The target is a nucleotidyltransferase domain-containing protein from a Spirochaetaceae bacterium.

Target sequence: MNWTAEDTREVAQRRLKKEAVRAAALEQRRSAAHEHAAKLAQEIGAADTTVRRIWGFGSVFDRRLRFREGSDIDLAVEGGSIVAWKMSQQSDWKIDWVELEEQDDSMLRSVQSAGVVLYER

Starting antibody Fv, with the heavy chain (HC) and light chain (LC) each numbered sequentially: VH: QVQLQQPGAELVRPGASVKLSCKASGYTFTDRLVNWFKQRPDQGLEWIGRINTILDVIHYNQKFKDKAILTVDRSSSTAYMQLSSLTSEDSAVYYCTRRGNPSNTKKYKEYWGQGTSVTVSS VL: DVVMTQTPLSLPVSLGDQASISCRSSQTFVDSNGDIYFHWYLQKPGQSPKLLIYKVSNRASGVPDRFSGSGSGTDFTLKISRVEAEDLGVYFCSQYYPYLLTFGGGTKLEIK

In silico complex, binder last:
């Protein structure tokens, strides 16, 4: 079976198209996660008056990080109570709820510098 | 190396207040929280609350919200708990603790003070 | 509220016996990584509590392998395969629930 230059080009084009479709689907998932997290953070802050701030961080909010199909939504919370926690757990998305008070200085600085503020009281 | 120094005993009168100290030394700055616990002989341990010294955020057990006030003095590395309107129910040993990062999967360490025995008597 | 119920309250044993202590929690917390922040502490007379088992089944530094923890859901167990004199004291279970730490009432392990 002899491959032509056109055959080789067609195989390469199919690979590129598959990769582009996968990349577009992944970006749609990141965008949906971002929108969901922003709405959730506003709802939580409205319901729990002890919440001072909620940041989004991690791959959903930091484009320097690799986002994957299994990626969590990472929320860092200053303040809060069991009410805020329970609301986050009602989400269909996997929420990594980080109590900022429990974190070391390195984590605190990273969230404060690179995180996206989703709610502030 | 890590030490949480607490006074051994406090004798106080009903209706008074007492301010308990917890002086930290020899610790790493990855553990910024101080937790406080109450222990009476027949009732085990109760969590009173926690204070984060950098964020100035305090979480109380609701049972103790009107009893305890947590503060810190960063310059002396000392945490304080003030107990108000003392009654015989407040007679207990009070511990301060510092926990390691709970997400560390290799070694999880907690450091406890020796406790302060508070006796409320008339 | 989270309620932690320990049984038994007192457990008299002979040295070398197997001992088993149960703790039931009214509510379950499992974090996003699947971790359960359920711990066991031992308090010897005149001492502050010391961490014995963390996250259900992990032995803290320096804890002998005769201690083992297990459990899931709301039911947790601490076992000591061969009790030694240094194991005597009061055992507490504890659970971290978001914004709330709770303890069981304690189990006194003592010689018959």
């Amino acid at each position: 079976m002899n491959w032509t230059a056109e055959d080789t080009r067609e195989v390469a084009q199919r690979r590129l198209k598959k990769e582009a479709v996968r990349a577009a689907a992944l970006e749609q998932r990141r965008s949906a996660a971002h929108e969901h997290a922003a709405k959730l953070a506003q709802e939580i802050g409205a319901a729990d008056t002890t919440v001072r701030r909620i940041w989004g961080f991690g791959s959903v909010f930091d484009r320097r990080l690799r986002f994957r199909e299994g990626s969590d939504i990472d929320l860092a919370v200053e303040g809060g109570s069991i009410v805020a926690w329970k609301m986050s757990q009602q989400s269909d998305w996997k929420i990594d709820w980080v109590e900022l008070e429990e974190q070391d200085d390195s984590m605190l600085r990273s969230v404060q510098s690179a995180g996206v503020v989703l709610y502030e009281r | 190396q890590v030490q949480l120094q607490q006074p051994g005993a406090e004798l106080v009168r009903p209706g008074a207040s007492v301010k308990l100290s917890c002086k930290a030394s020899g610790y790493t700055f990855t553990d910024r929280l101080v937790n406080w616990f109450k222990q009476r002989p027949d009732q085990g341990l109760e969590w009173i609350g926690r204070i984060n010294t950098i964020l100035d955020v305090i979480h109380y057990n609701q049972k103790f919200k009107d009893k305890a006030i947590l503060t810190v003095d960063r310059s002396s590395s000392t945490a304080y708990m003030q107990l108000s309107s003392l009654t015989s129910e407040d007679s207990a040993v009070y511990y301060c603790t510092r926990r390691g990062n709970p997400s560390n999967t290799k070694k999880y360490k907690e450091y406890w003070g020796q406790g302060t025995s508070v006796t409320v008597s008339s | 509220d989270v309620v932690m119920t320990q049984t038994p309250l007192s457990l008299p044993v002979s040295l070398g016996d197997q001992a088993s202590i149960s703790c039931r929690s009214s509510q379950t917390f499992v974090d996003s990584n699947g971790d359960i922040y359920f711990h066991w502490y031992l308090q010897k007379p005149g001492q502050s509590p010391k961490l014995l088992i963390y996250k259900v089944s992990n032995r803290a530094s320096g804890v002998p392998d005769r201690f083992s923890g297990s459990g899931s859901g709301t039911d947790f167990t601490l076992k000591i395969s061969r009790v030694e004199a240094e194991d005597l004291g009061v055992y507490f279970c504890s659970q971290y629930y978001p914004y709330l730490l709770t303890f069981g009432g304690g189990t006194k392990l003592e010689i018959k």

All structures and binding outcomes described here came from computation, and none was measured.

The variant bearing HC R32Y was predicted to engage the target less tightly than the starting design. HC Arg32, in CDR-H1, had only grazed target Asp104, and the tyrosine variant could not be placed reliably. Losing a positive charge near an acidic residue may have mattered, even without close contact.

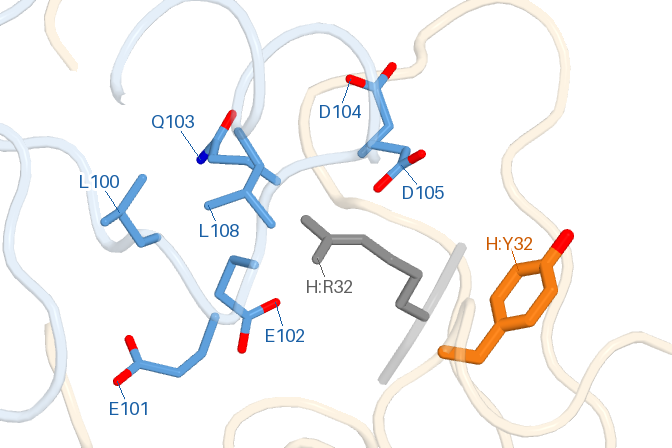
HC R32Y near target Glu102, Asp104 and Asp105, with the old side chain in gray, the new one in orange and target residues in blue. Each close-up shows one of several predicted models, with close polar atoms joined by dashes; some don't hold up in repeat predictions, and the text doesn't count them.

For HC R32K, HC V57P and LC Y99F together, predicted affinity fell steeply. HC Val57, in CDR-H2, had packed against target Arg52 and Glu101. LC Tyr99, in CDR-L3, had lain against target Gly80, Ser81 and Glu99, hydrogen bonding to Trp97 and the Gly79 backbone. Lysine keeps arginine's charge, but proline restricts a loop and phenylalanine lacks tyrosine's hydroxyl. With no dependable structure, the loss could not be traced to any one substitution.

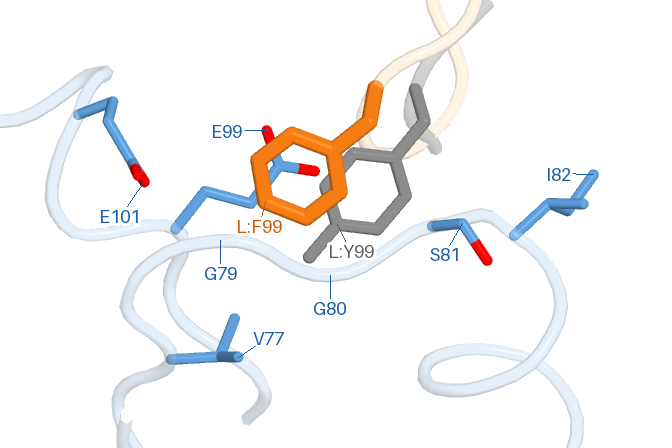
LC Y99F beside target Gly79, Gly80, Ser81 and Glu99.

HC R99K was judged destabilizing for modelled binding. HC Arg99, in CDR-H3, had formed a salt bridge with target Glu102. The variant's placement was uncertain, but since lysine is also positive, arginine's reach or broad guanidinium group may have counted.

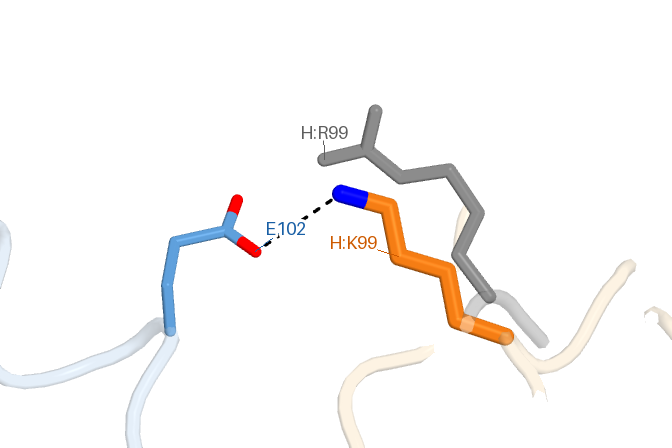
HC R99K with target Glu102.

I'd call the combination of HC V57L, HC R99Y and LC V30S a predicted loser for binding. It enlarged a packing side chain, removed the charge that had paired with target Glu102, and changed a CDR-L1 residue that had no steady contact. The lost charge was a plausible cause, though this complex too was unresolved and the substitutions were not separated.

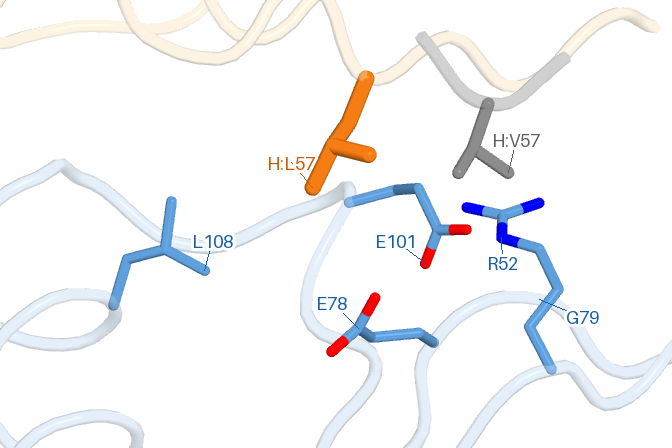
HC V57L among target Arg52, Glu78, Gly79 and Glu101.

With HC L33V, the binder was expected to hold the target less tightly than the starting design, still the best design so far. HC Leu33, in CDR-H1, had rested against Glu101 and Glu102 on a target helix. The shorter valine may have fallen short of them, although no trustworthy structure was available to show it.

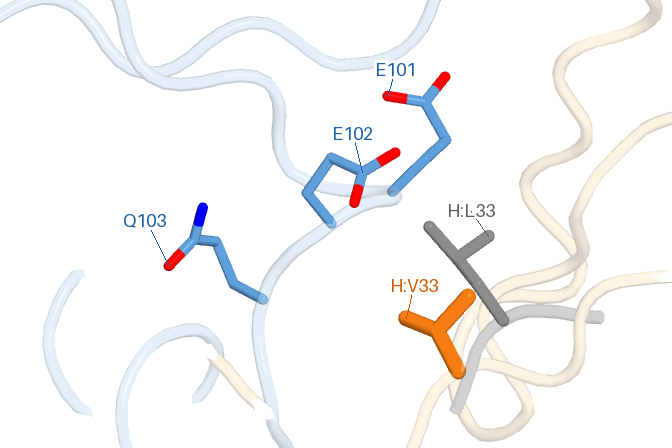
HC L33V near target Glu101, Glu102 and Gln103.

HC I54R, HC N101P and HC P102T together brought a large rise in predicted affinity, and all were carried forward. In CDR-H2, HC Ile54 had only brushed target Asp105 and Leu108, whereas arginine formed a salt bridge with the first and packed against the second. Its charged tip and long aliphatic stem suited that mixed surface. In CDR-H3, HC Pro101 packed against target Asp104, which asparagine had merely skimmed, while HC Thr102 stayed as marginal to target Glu102 as proline had been. LC Tyr96 also gained packing against target Glu99. The new salt bridge was an appealing explanation, but no variant isolated it.

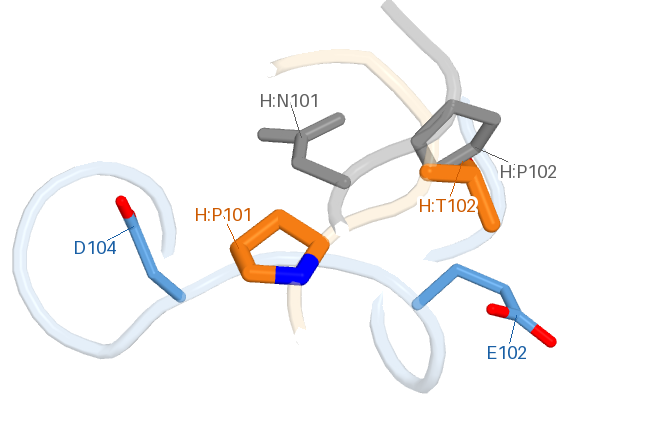
HC N101P and HC P102T with target Glu102 and Asp104.

LC S32R, added to that design, was computed to destabilize binding. LC Ser32, in CDR-L1, had hydrogen bonded to and packed against Asp96 on a target strand. Arginine kept the packing but lost the hydrogen bond and formed no salt bridge. An opposite charge nearby was evidently not enough, perhaps because the long side chain could not aim its tip at the acid.

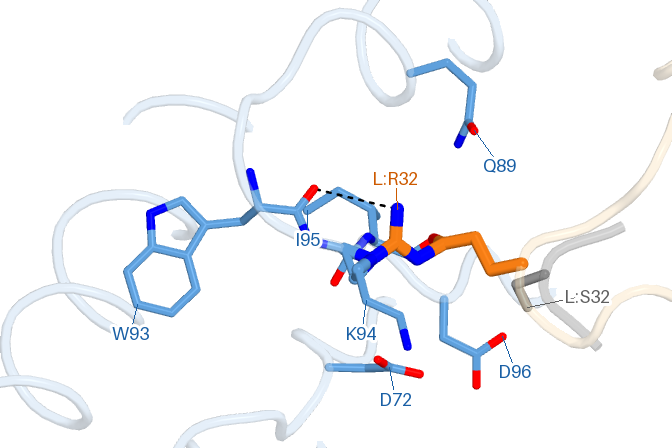
LC S32R near target Lys94, Ile95 and Asp96.

I'd call LC P98V a heavy loser for predicted binding. LC Pro98, in CDR-L3, had packed against target Trp85, and valine did too, so the contacts did not explain the drop. Proline's ring may have held the loop in a shape its neighbours needed.

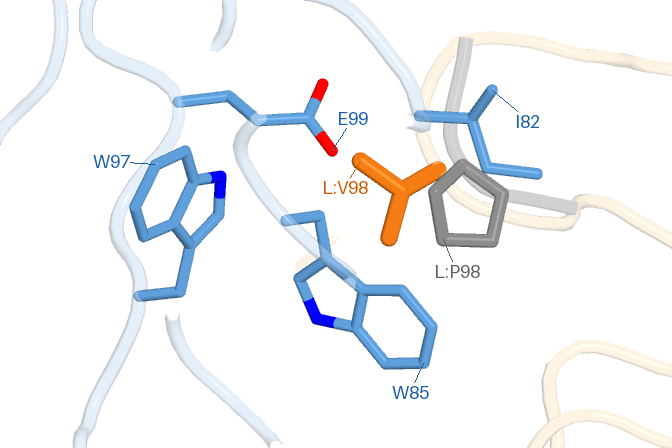
LC P98V with target Ile82, Trp85, Trp97 and Glu99.

The binder bearing HC N52S was predicted to engage the target more tightly than the best design so far, and the substitution was kept. HC Asn52, in CDR-H2, had packed against target Glu101 and hydrogen bonded to its backbone; serine retained only the packing. Elsewhere, the LC Ser32 backbone gained a hydrogen bond to target Lys94, and HC Pro101 lost its packing against target Asp104. These exchanges did not clearly explain the gain, though a smaller side chain may have let the partners settle more comfortably.

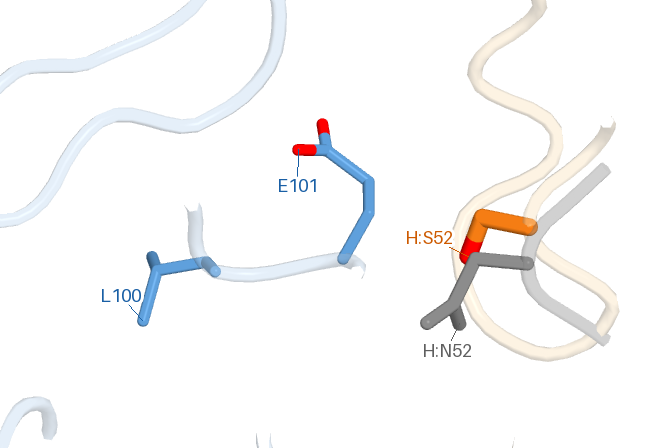
HC N52S beside target Leu100 and Glu101.

With LC Y99S, predicted affinity declined sharply. The tyrosine had packed against target Gly80, Ser81, Ile82 and Glu99 and hydrogen bonded to Trp97. Serine made hydrogen bonds to Glu99 and the Gly80 backbone but packed only against Ser81. HC His59 and LC Tyr96 gained hydrogen bonds to target Glu101 and Glu102, respectively, while LC Ser32 lost its bond to target Lys94. The new polar contacts apparently could not replace a broad ring lying against this glycine-rich loop.

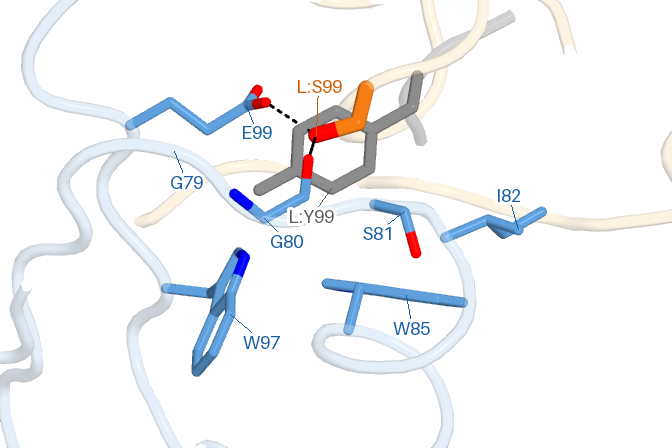
LC Y99S with target Gly80, Ser81, Ile82, Trp97 and Glu99.

LC Y96K was judged stabilizing for modelled binding and joined the best design so far. LC Tyr96, in CDR-L3, had hydrogen bonded to target Glu99. Lysine made a salt bridge there and packed against target Glu102, while HC Arg50 gained a salt bridge to target Glu101. A flexible, positive side chain probably suited this glutamate cluster better than a neutral ring.

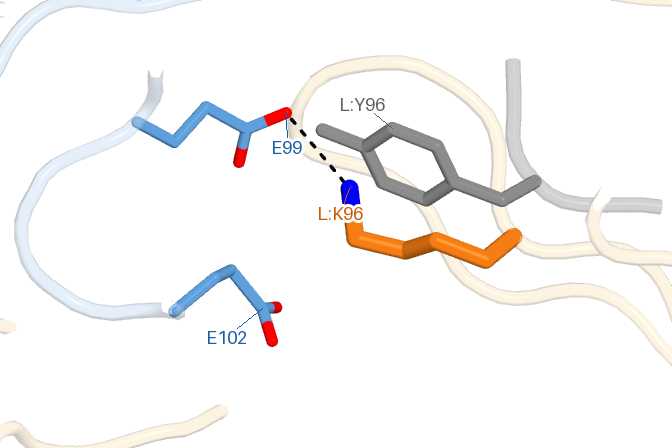
LC Y96K with target Glu99 and Glu102.

I'd call HC T105P neutral for predicted binding, and it was not kept. Neither threonine nor proline made steady contact with the target from this CDR-H3 position, which may be why the change was tolerated.

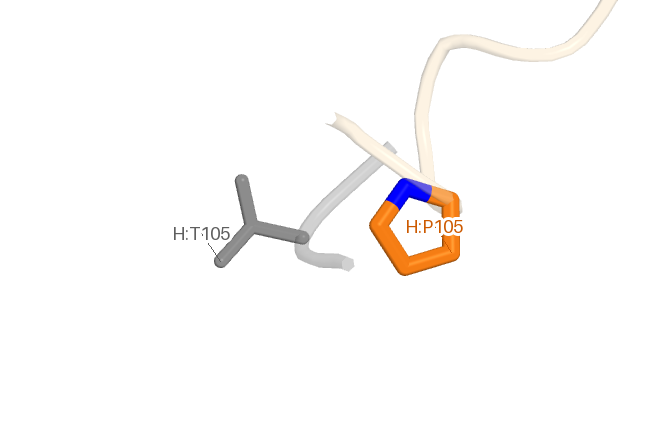
HC T105P, with the old binder laid onto the new pose and no target residue close enough to draw.

The variant bearing HC L33F, HC L55R and LC Y97R was predicted to bind far less tightly than the best design so far. HC Phe33 packed against target Glu101 and Glu102 as leucine had. In CDR-H2, HC Arg55 gained a salt bridge to target Glu78 but gave up leucine's packing against Glu78 and Glu101 and its backbone hydrogen bond to target Arg52. In CDR-L3, LC Arg97 still touched target Trp85 but lost tyrosine's contact with Ile82. LC Tyr99 packed more widely, while HC Arg50 lost its bridge to target Glu101. Trading hydrophobic packing for charge may have been costly, though the individual effects were unknown.

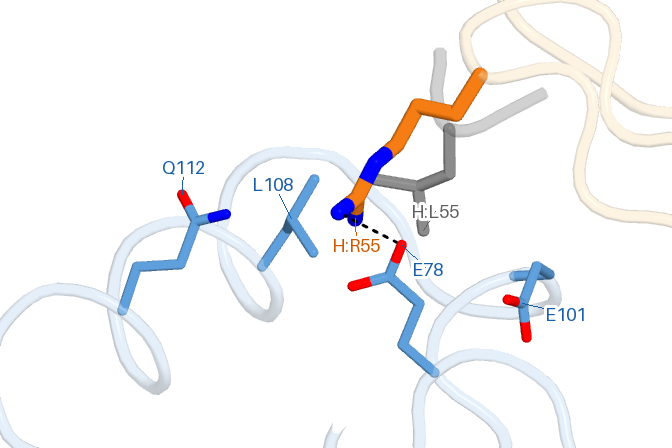
HC L55R near target Glu78, Glu101 and Leu108.

For HC R50N, LC F29D and LC Y99M together, predicted affinity dropped far below that of the best design so far. HC Arg50, in CDR-H2, had formed salt bridges with target Glu99, Glu101 and Glu102, whereas asparagine scarcely reached Glu102. In CDR-L1, LC Asp29 still met target Trp85, but a carboxylate is usually a poorer partner for an indole face than phenylalanine is. LC Met99 preserved tyrosine's packing and bonded to target Glu99 through its backbone, but lost the hydrogen bonds to Gly79 and Trp97. Neighbouring contacts also shifted, and any of the substitutions could have contributed.

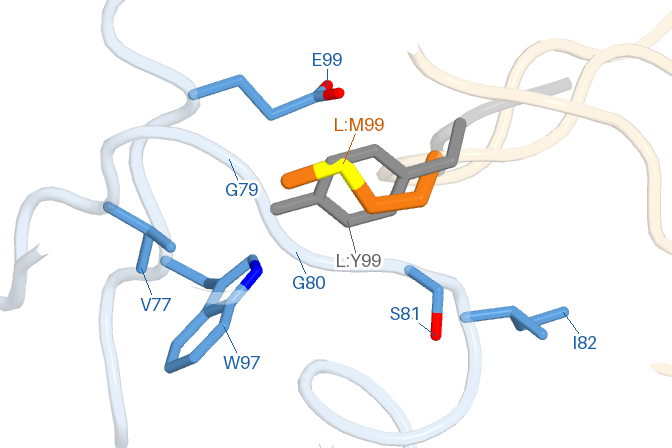
LC Y99M with target Gly79, Gly80, Ser81, Trp97 and Glu99.

The combination of HC S52N, HC T105S and LC Y99F was computed to be strongly destabilizing for binding. HC Asn52 restored its hydrogen bond to the target Glu101 backbone but undid an earlier gain, and HC Ser105, like threonine, made no steady contact. LC Phe99 packed more widely than tyrosine and made a backbone hydrogen bond to target Glu99, yet lost the bonds to Gly79 and Trp97. LC Lys96 gained a salt bridge to target Glu102, while HC Arg50, Arg54 and Leu55 each lost contact with part of the site. The tyrosine hydroxyl may have mattered, but Y99F was never tried alone.

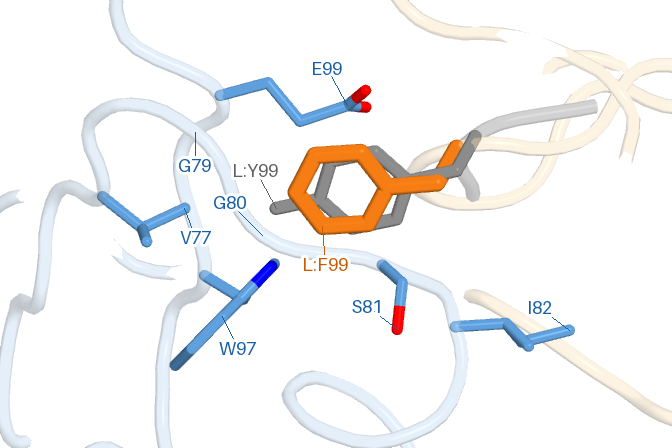
LC Y99F among target Val77, Gly79, Ile82, Trp97 and Glu99.

The best design overall carried HC N52S, I54R, N101P and P102T with LC Y96K. It was predicted to bind far better than the starting design, with a confidently modelled interface.

Final sequences: VH: QVQLQQPGAELVRPGASVKLSCKASGYTFTDRLVNWFKQRPDQGLEWIGRISTRLDVIHYNQKFKDKAILTVDRSSSTAYMQLSSLTSEDSAVYYCTRRGPTSNTKKYKEYWGQGTSVTVSS VL: DVVMTQTPLSLPVSLGDQASISCRSSQTFVDSNGDIYFHWYLQKPGQSPKLLIYKVSNRASGVPDRFSGSGSGTDFTLKISRVEAEDLGVYFCSQKYPYLLTFGGGTKLEIK

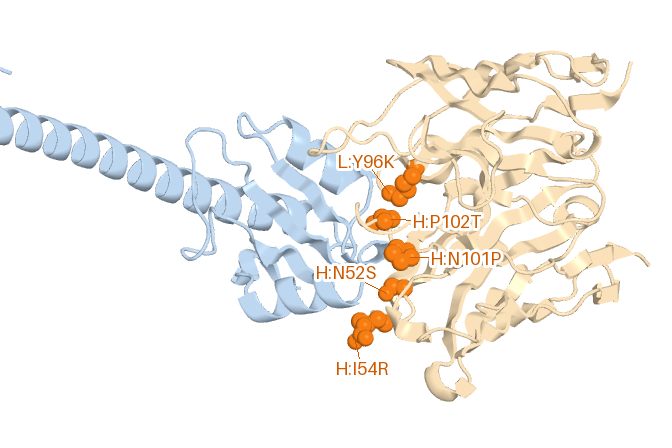
The final complex, with the target in pale blue, the binder in pale orange and the side chains that differ from the start as orange spheres.

For this target, the predictions favored well-placed positive charge against the acidic surface: HC Arg50 and LC Lys96 at the cluster of Glu99, Glu101 and Glu102, and probably HC Arg54 at Asp105. They also favored keeping arginine at HC 32 and HC 99, although neither was a steady contact in the final model. Around target Glu101, they preferred a small serine at HC 52 and leucine over valine at HC 33, with HC Leu55 and Val57 supplying further packing.

The other part of the site called for rings: LC Phe29, Tyr97 and Pro98 against target Trp85, and LC Tyr99 along the Gly79 to Ser81 loop, with a hydrogen bond to Trp97. At target Asp96, the short, polar LC Ser32 was preferred to arginine. The predictions argued against replacing LC Pro98 or Tyr99, against adding arginine merely because an acid lay nearby, and against accepting an extra hydrogen bond or salt bridge at the expense of fit.